Q: What is the target, and what is the starting design?

A: The target is coenzyme PQQ synthesis protein D (PqqD) from Clostridia, possibly a single domain of it, and the binder is an antibody Fv. Structures and outcomes throughout are computed, with no experimental measurement behind them.

Target: MKLKKEFLCHTTDQEAMLVPTGRAGFAGLVRGNKTLGIILNLLEKETTEAEIIAAMKARFDAPEEVLARDVRTALQNLRDVGALAE

Starting design: VH: EVQLVESGPALVKPTQTLTLTCSFSGFSEADAVIWISWIRQPPGKALEWLALIFSNDLMEYITYSSSLKTRLTISKDTSKSQVVLTMTNMDPVDTATYYCARVLRSEGSDAQWLALWGRGTLVTVSS VL: QPVLTQPPSASGTPGQRVTISCSGSSSIIGGSYVSWYQQVPGTAPKLLIYGNNNRPSGVPDRFSGSKSATSASLAISGLQSEDEADYYCAAILRSISLNTVFGGGTKLTVL

This is the structural model for those sequences.
């Protein structure tokens, strides 16, 4: 899985954005928090849910069950808005 | 049980800005995403999609009808369980019933649909 | 040109079967899931069919949907007087934007 090529990831210390590359006016903007930004950066190349969870465990001092749920939720939200290529 | 209610002015003068709210209740914690679309219907005419907001604690996604996007703003009021739509520079052709609707998705496919509609609110634009 | 095209009207007598078509491009119809909405005059639209052919709870099994590459169809068997309403097809475009497109609506008259 990875982000669709039509979206560019832009992240700062406080927020993340997926920016559409087309000028058609039909694409919306995804905005999110720093946690989403880390997940989006990992999705710029082909990856798996397990690899994303492992990367999150390396960055956050939280129980694996909580991180896995947060990653699964983020991936589903990205699917729901059509940003994810699988 | 999930309920949606639109509210706003019944009458707006030309050039004024319309503000509508979609109030929702009965969402469970498992359904913690706001996924609301606005649709309008001029009297005796077809449904016209206006805007969509998808929002939770993680992310927000907003999109607008391409023909109306310069006049529309959609946002979430986190303190009141409401979605707000504004439409600038109102004209008599914008007279319509305005609906908000909840979007749901399939668990096993990419299918999405307007599962639950509010009752609608009629907005008349007249001098 | 509307993205989704429906006949403006349809009619039938009680007990008959009526079909309402919804035509579009292969990228729109073939690439999307179609939903159908019933609007009784003076009321809000109500979900009738989702995911091309699924009925939500409370919708009678005499309503059915189908889809091909360029067309979707709503069928109403055993037509009843309360089925007199406007019917809209719709698709949520999942490619990039999630914009919703509606057909122009079909007014069904029960004779």
């Amino acid at each position: 899985m990875k982000l669709k090529k039509e979206f560019l990831c832009h992240t700062t210390d406080q927020e993340a954005m997926l920016v559409p590359t087309g000028r058609a006016g039909f694409a919306g903007l995804v905005r999110g928090n720093k946690t989403l930004g880390i997940i989006l950066n990992l999705l710029e190349k082909e990856t798996t849910e397990a690899e994303i969870i492992a990367a999150m465990k390396a960055r956050f001092d939280a129980p694996e069950e909580v991180l896995a749920r947060d990653v699964r939720t983020a991936l589903q939200n990205l699917r729901d808005v059509g940003a994810l290529a699988e | 049980e999930v309920q949606l209610v639109e509210s706003g002015p019944a009458l707006v003068k030309p050039t004024q800005t319309l503000t509508l709210t979609c109030s929702f209740s009965g969402f469970s914690e498992a359904d913690a995403v706001i996924w609301i679309s606005w649709i309008r219907q001029p009297p005796g005419k077809a449904l016209e999609w206006l805007a969509l907001i998808f929002s939770n604690d993680l992310m927000e996604y907003i999109t607008y009808s391409s023909s109306l996007k310069t006049r529309l703003t959609i946002s979430k009021d986190t303190s009141k369980s409401q979605v707000v739509l504004t439409m600038t520079n109102m004209d008599p052709v914008d007279t319509a019933t305005y609906y908000c609707a909840r979007v749901l998705r399939s668990e096993g496919s990419d299918a999405q649909w307007l599962a639950l509609w509010g009752r609608g609110t009629l907005v008349t634009v007249s001098s | 040109q509307p993205v989704l095209t429906q006949p403006p009207s349809a009619s039938g007598t009680p007990g008959q079967r009526v079909t309402i078509s919804c035509s579009g491009s292969s990228s729109i119809i073939g690439g999307s899931y179609v939903s159908w909405y019933q609007q009784v005059p003076g009321t809000a639209p109500k979900l009738l069919i989702y995911g091309n052919n699924n009925r939500p709870s409370g919708v009678p099994d005499r309503f059915s949907g189908s889809k091909s590459a360029t067309s979707a169809s709503l069928a109403i068997s055993g037509l009843q007087s309360e089925d007199e309403a406007d019917y809209y097809c719709a698709a949520i475009l999942r490619s990039i934007s999630l914009n919703t497109v509606f057909g122009g609506g079909t007014k069904l008259t029960v004779l």

Q: How does the antibody sit?

A: Numbering runs sequentially along each chain, and residues without a VH or VL label belong to the target. CDR-H2 lies along a target strand, with backbone hydrogen bonds from VH L58 to N33 and VH E60 to R31, and reaches a helix bearing N77, D80 and V81. VH W35 rests against D80, while VH R105 forms a salt bridge with it. CDR-L3 touches the end of that helix and the loops around K4 and F26.

Q: What does the mutation VH F54->L do?

A: The predicted effect is positive, and this candidate becomes the parent. In CDR-H2, phenylalanine lies against N77, D80 and V81, whereas leucine keeps only N77. Nearby, VH L58 trades L36 for D70, and VH M59 trades V81 for L36. The smaller side chain may let the loop settle differently, but the contacts alone do not explain the gain.

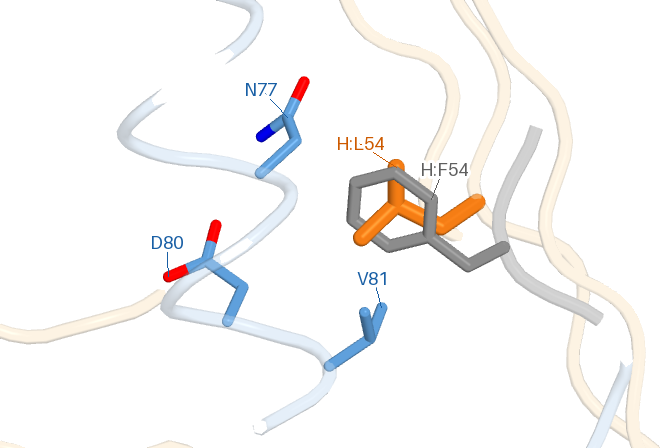
VH F54->L beside target N77, D80 and V81, with the old side chain gray, the new one orange and target residues blue. Each close-up shows one of several predicted models, with close polar atoms joined by dashes; the description keeps to bonds found in a majority of the models.

Q: And VL I96->L, in CDR-L3?

A: The predicted effect is neutral, so the parent stays. Isoleucine only grazes F26 and A27, and leucine leans on E6 instead. Exchanging similar hydrophobic side chains at the edge of the site seems to matter little.

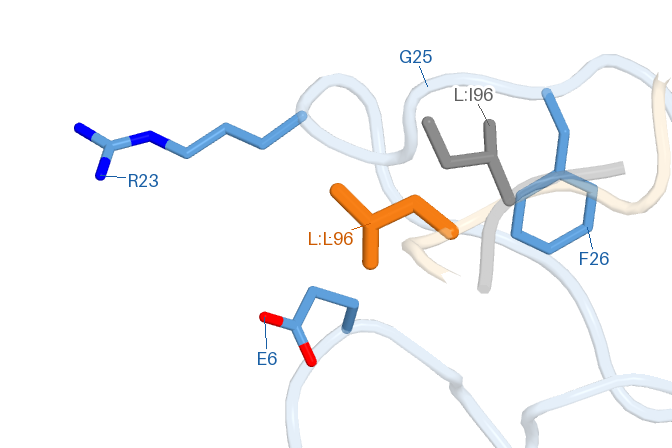
VL I96->L with target E6, G25 and F26.

Q: What about VH R105->L, in CDR-H3?

A: This candidate is inferior by the score. Arginine lies against Q76 and pairs its positive charge with D80. Leucine touches D80 but cannot complement a carboxylate, which probably accounts for the loss. Hydrogen bonds from VH Q112 and VL R94 to the helix backbone also disappear.

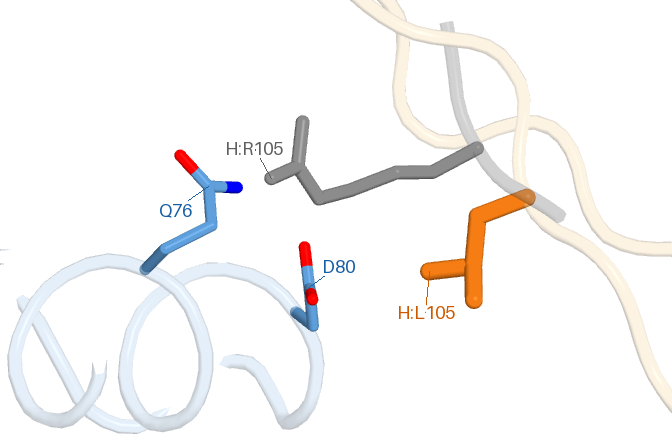
VH R105->L with target Q76 and D80.

Q: How does VH V33->H fare?

A: It comes out level with the parent and is not kept. This CDR-H1 valine brushes T73 and N77, and histidine brushes only T73. Neither engages the helix closely, which may be why the difference in size and polarity is tolerated.

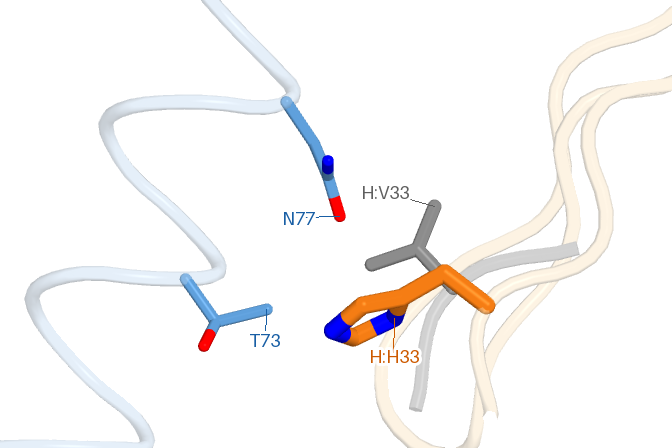
VH V33->H with target T73 and N77.

Q: What happens with VH Y61->A and VL S97->R together?

A: The predicted effect is negative. The CDR-H2 tyrosine covers G28, L29 and V81 and hydrogen-bonds to the G28 backbone, while alanine hardly reaches the surface. In CDR-L3, serine touches A27, but arginine finds no stable partner. New contacts from VH I62, VH T63 and VH Y64 do not compensate. Lost tyrosine packing is a plausible cause, though this pair cannot separate the mutations.

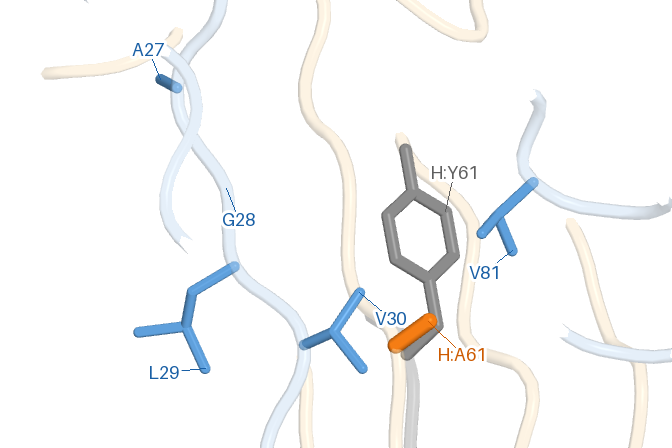
VH Y61->A with target G28, L29, V30 and V81.

Q: And VH A115->G with VL I96->G?

A: The candidate is about equal by the score, leaving the parent in place. VH position 115, in CDR-H3, has no lasting target contact with either residue. At VL 96, a faint touch on F26 and A27 becomes a faint touch on A24. Neither side chain appears to contribute much.

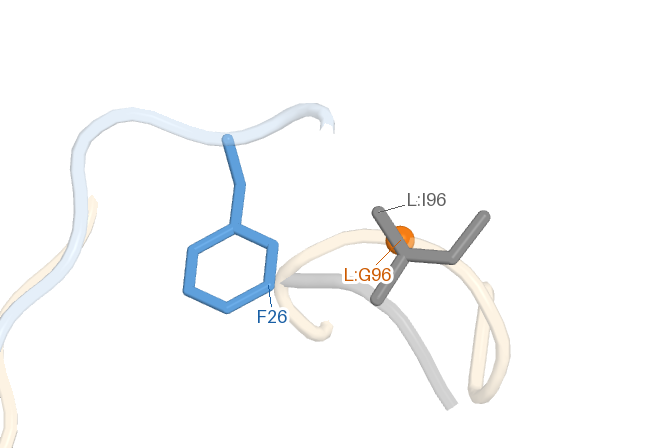
VL I96->G with target F26.

Q: What comes of VL R94->I with VL L98->V?

A: This pair is superior by the score, and both mutations join VH F54->L in the new parent. Arginine's hydrogen bond to the R79 backbone gives way to light isoleucine contacts along R79 to G82, and valine keeps leucine's contact with V81. Elsewhere, the framework residue VH I62 gains a backbone hydrogen bond with L29, and VL I96 settles against E6. Compact, branched side chains may fit the helix end better, but neither mutation can be credited alone.

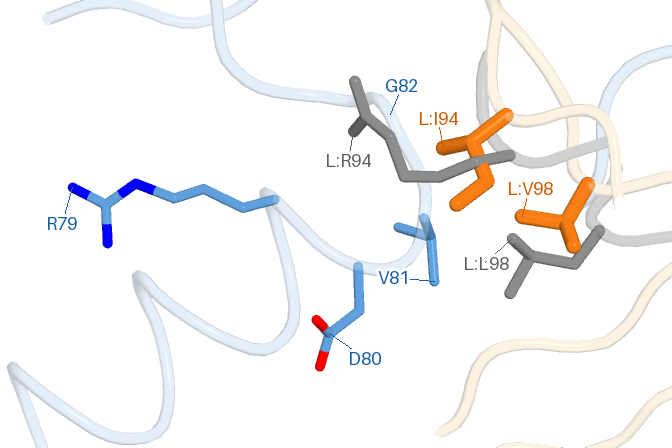
VL R94->I and VL L98->V with target R79, D80, V81 and G82.

Q: How about VH R105->N with VL S95->Q?

A: Their combined predicted effect is negative. Asparagine offers D80 a neutral hydrogen bond in place of the salt bridge, and the backbone hydrogen bond from VL 95 to K4 fades to a slight touch. CDR-H3 gains backbone hydrogen bonds to Q76, but the bond between VH I62 and L29 goes. Losing the charge pair is a likely contributor, although either mutation could cost something.

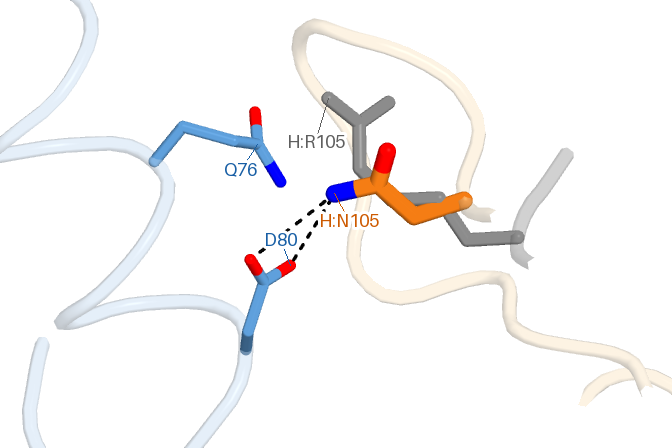
VH R105->N with target Q76 and D80.

Q: What does VL S97->R do alone?

A: Its predicted effect is negligible, and the parent is unchanged. Serine touches A27 and hydrogen-bonds to the G28 backbone, whereas arginine lies against F26 and A27, apparently an even trade. This points toward VH Y61->A as the costly half of the earlier pair, though that pair had a different parent.

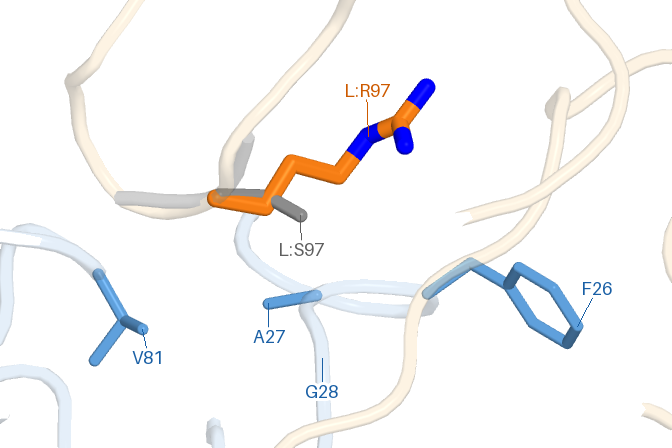
VL S97->R with target F26, A27, G28 and V81.

Q: And VH L54->Y with VH Y61->L?

A: By the score this is a tie, so neither is carried forward. Tyrosine at VH 54 adds hydrogen bonds to N77 and D80 and contact with D80 and V81. Leucine at VH 61 covers G28, V30 and V81, as tyrosine does, suggesting that hydrophobic bulk may suffice there. Meanwhile VH L58 leaves D70 and T73, and VH I62 loses its bond to L29, so gains and losses may cancel.

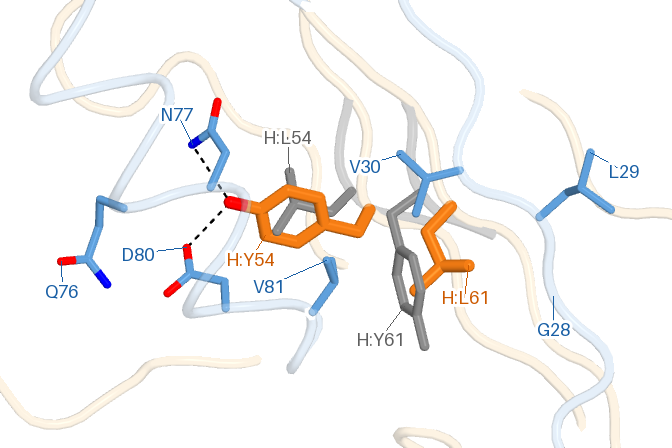
VH L54->Y and VH Y61->L with target G28, V30, N77, D80 and V81.

Q: What is the outcome of VH W35->E?

A: The predicted effect is strongly negative. The CDR-H1 tryptophan rests against D80, while glutamate holds no consistent contact. VH L54 also loses N77, and VH M59 loses V30, despite a new salt bridge between VH E60 and R31. The missing ring probably leaves this region unsupported, and a negative charge near D80 may add repulsion.

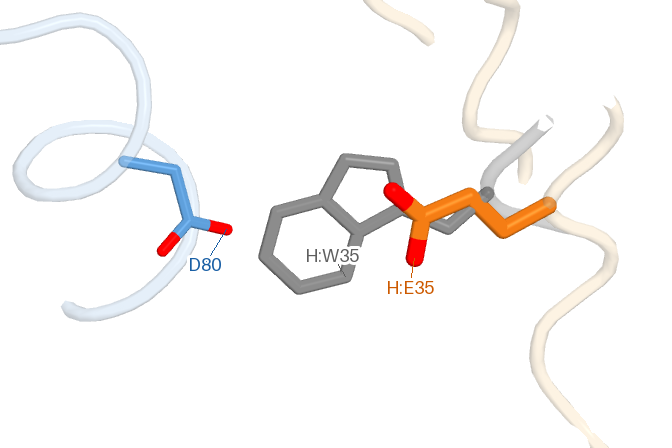
VH W35->E with target D80.

Q: And VH W35->N?

A: That candidate is far inferior by the score. Asparagine also fails to keep tryptophan's contact with D80, and VH L54 again parts from N77. Since asparagine is uncharged, repulsion cannot explain both results, and loss of the large ring is the likelier shared cause.

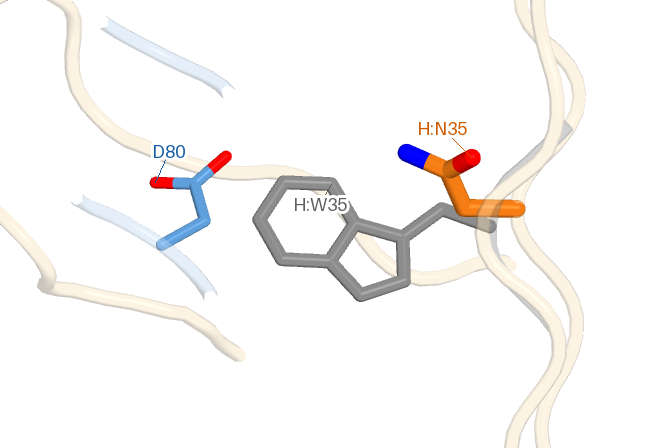
VH W35->N with target D80.

Q: What does VH R105->Y give?

A: It has a large negative predicted effect. Tyrosine keeps the contact with Q76 but loses the salt bridge to D80. CDR-H3 forms backbone hydrogen bonds to Q76, while the contacts of VH I62 with L29, VL I96 with E6 and VL S97 with A27 vanish. Bulk evidently does not substitute for arginine's charge and flexible reach.

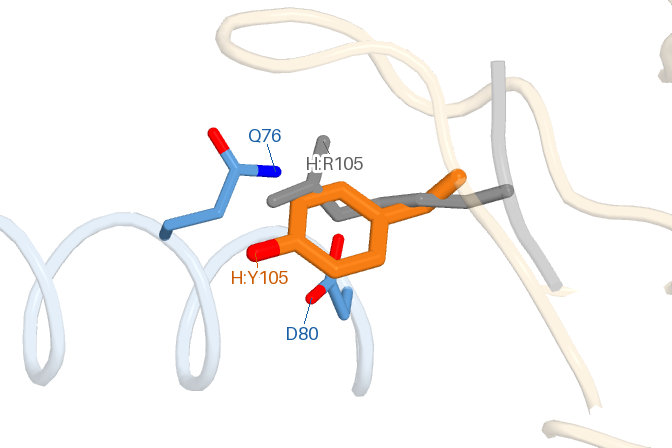
VH R105->Y with target Q76 and D80.

Q: What about VH R105->H with VH Q112->N?

A: The result is inferior by the score. Histidine touches Q76 and hydrogen-bonds to D80, but it is usually uncharged and forms no salt bridge here. Also in CDR-H3, asparagine is one carbon shorter than glutamine and loses the hydrogen bond to the D80 backbone. Both mutations alter how D80 is held, so their shares of the loss are unclear.

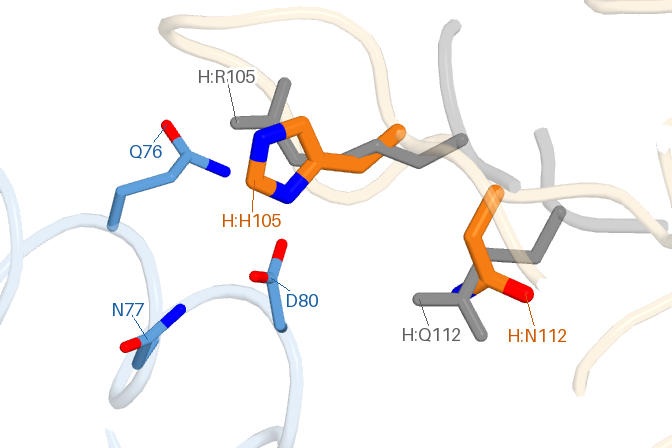
VH R105->H and VH Q112->N with target Q76, N77 and D80.

Q: And VH L54->S with VH R105->S?

A: The predicted effect is sharply negative. No reliable pose emerges, so new contacts cannot be described. In the parent, leucine meets N77 and arginine meets Q76 and D80. Two small serines plausibly remove too much support along the same helix.

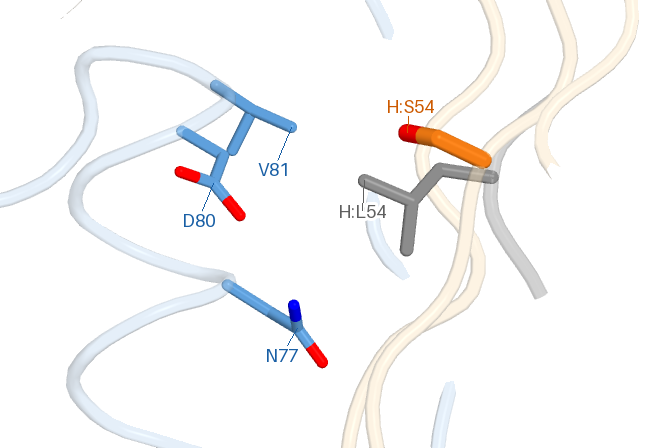
VH L54->S, with the candidate overlaid on the parent's pose, beside target N77, D80 and V81.

Q: Which design is best overall?

A: The one carrying VH F54->L, VL R94->I and VL L98->V. It is far superior to the start by the score, and its interface is predicted with confidence.

Final design: VH: EVQLVESGPALVKPTQTLTLTCSFSGFSEADAVIWISWIRQPPGKALEWLALILSNDLMEYITYSSSLKTRLTISKDTSKSQVVLTMTNMDPVDTATYYCARVLRSEGSDAQWLALWGRGTLVTVSS VL: QPVLTQPPSASGTPGQRVTISCSGSSSIIGGSYVSWYQQVPGTAPKLLIYGNNNRPSGVPDRFSGSKSATSASLAISGLQSEDEADYYCAAILISISVNTVFGGGTKLTVL

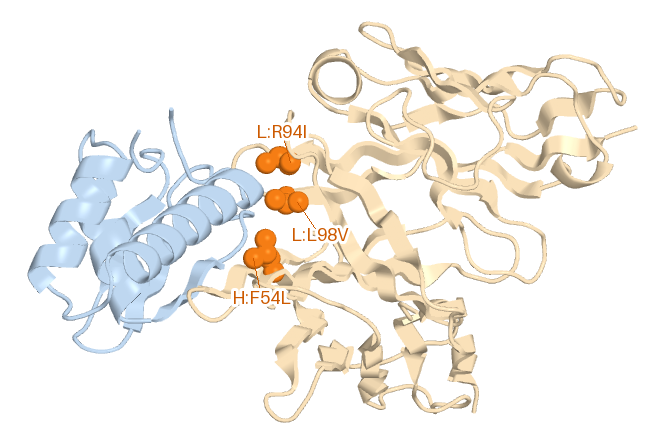
The whole final complex, with the target pale blue, the binder pale orange and side chains that differ from the start as orange spheres.

Q: What does this target want from a binder?

A: The predictions favor a hold centered on D80, with tryptophan at VH 35 against it and arginine at VH 105 pairing with its charge. VH Q112 adds a bond to its backbone, though that contribution is not isolated. They also favor a binder backbone paired with the target strand at L29, R31 and N33, and a sizeable hydrophobic side chain at VH 61 over V30 and V81.

Leucine is preferred to phenylalanine at VH 54 beside N77, and the combination of VL I94 and VL V98 suits the helix end. VH 33, VL 96 and VL 97 look tolerant. The changes to avoid are smaller polar residues at VH 35, loss of the arginine at VH 105 and, less certainly, alanine at VH 61.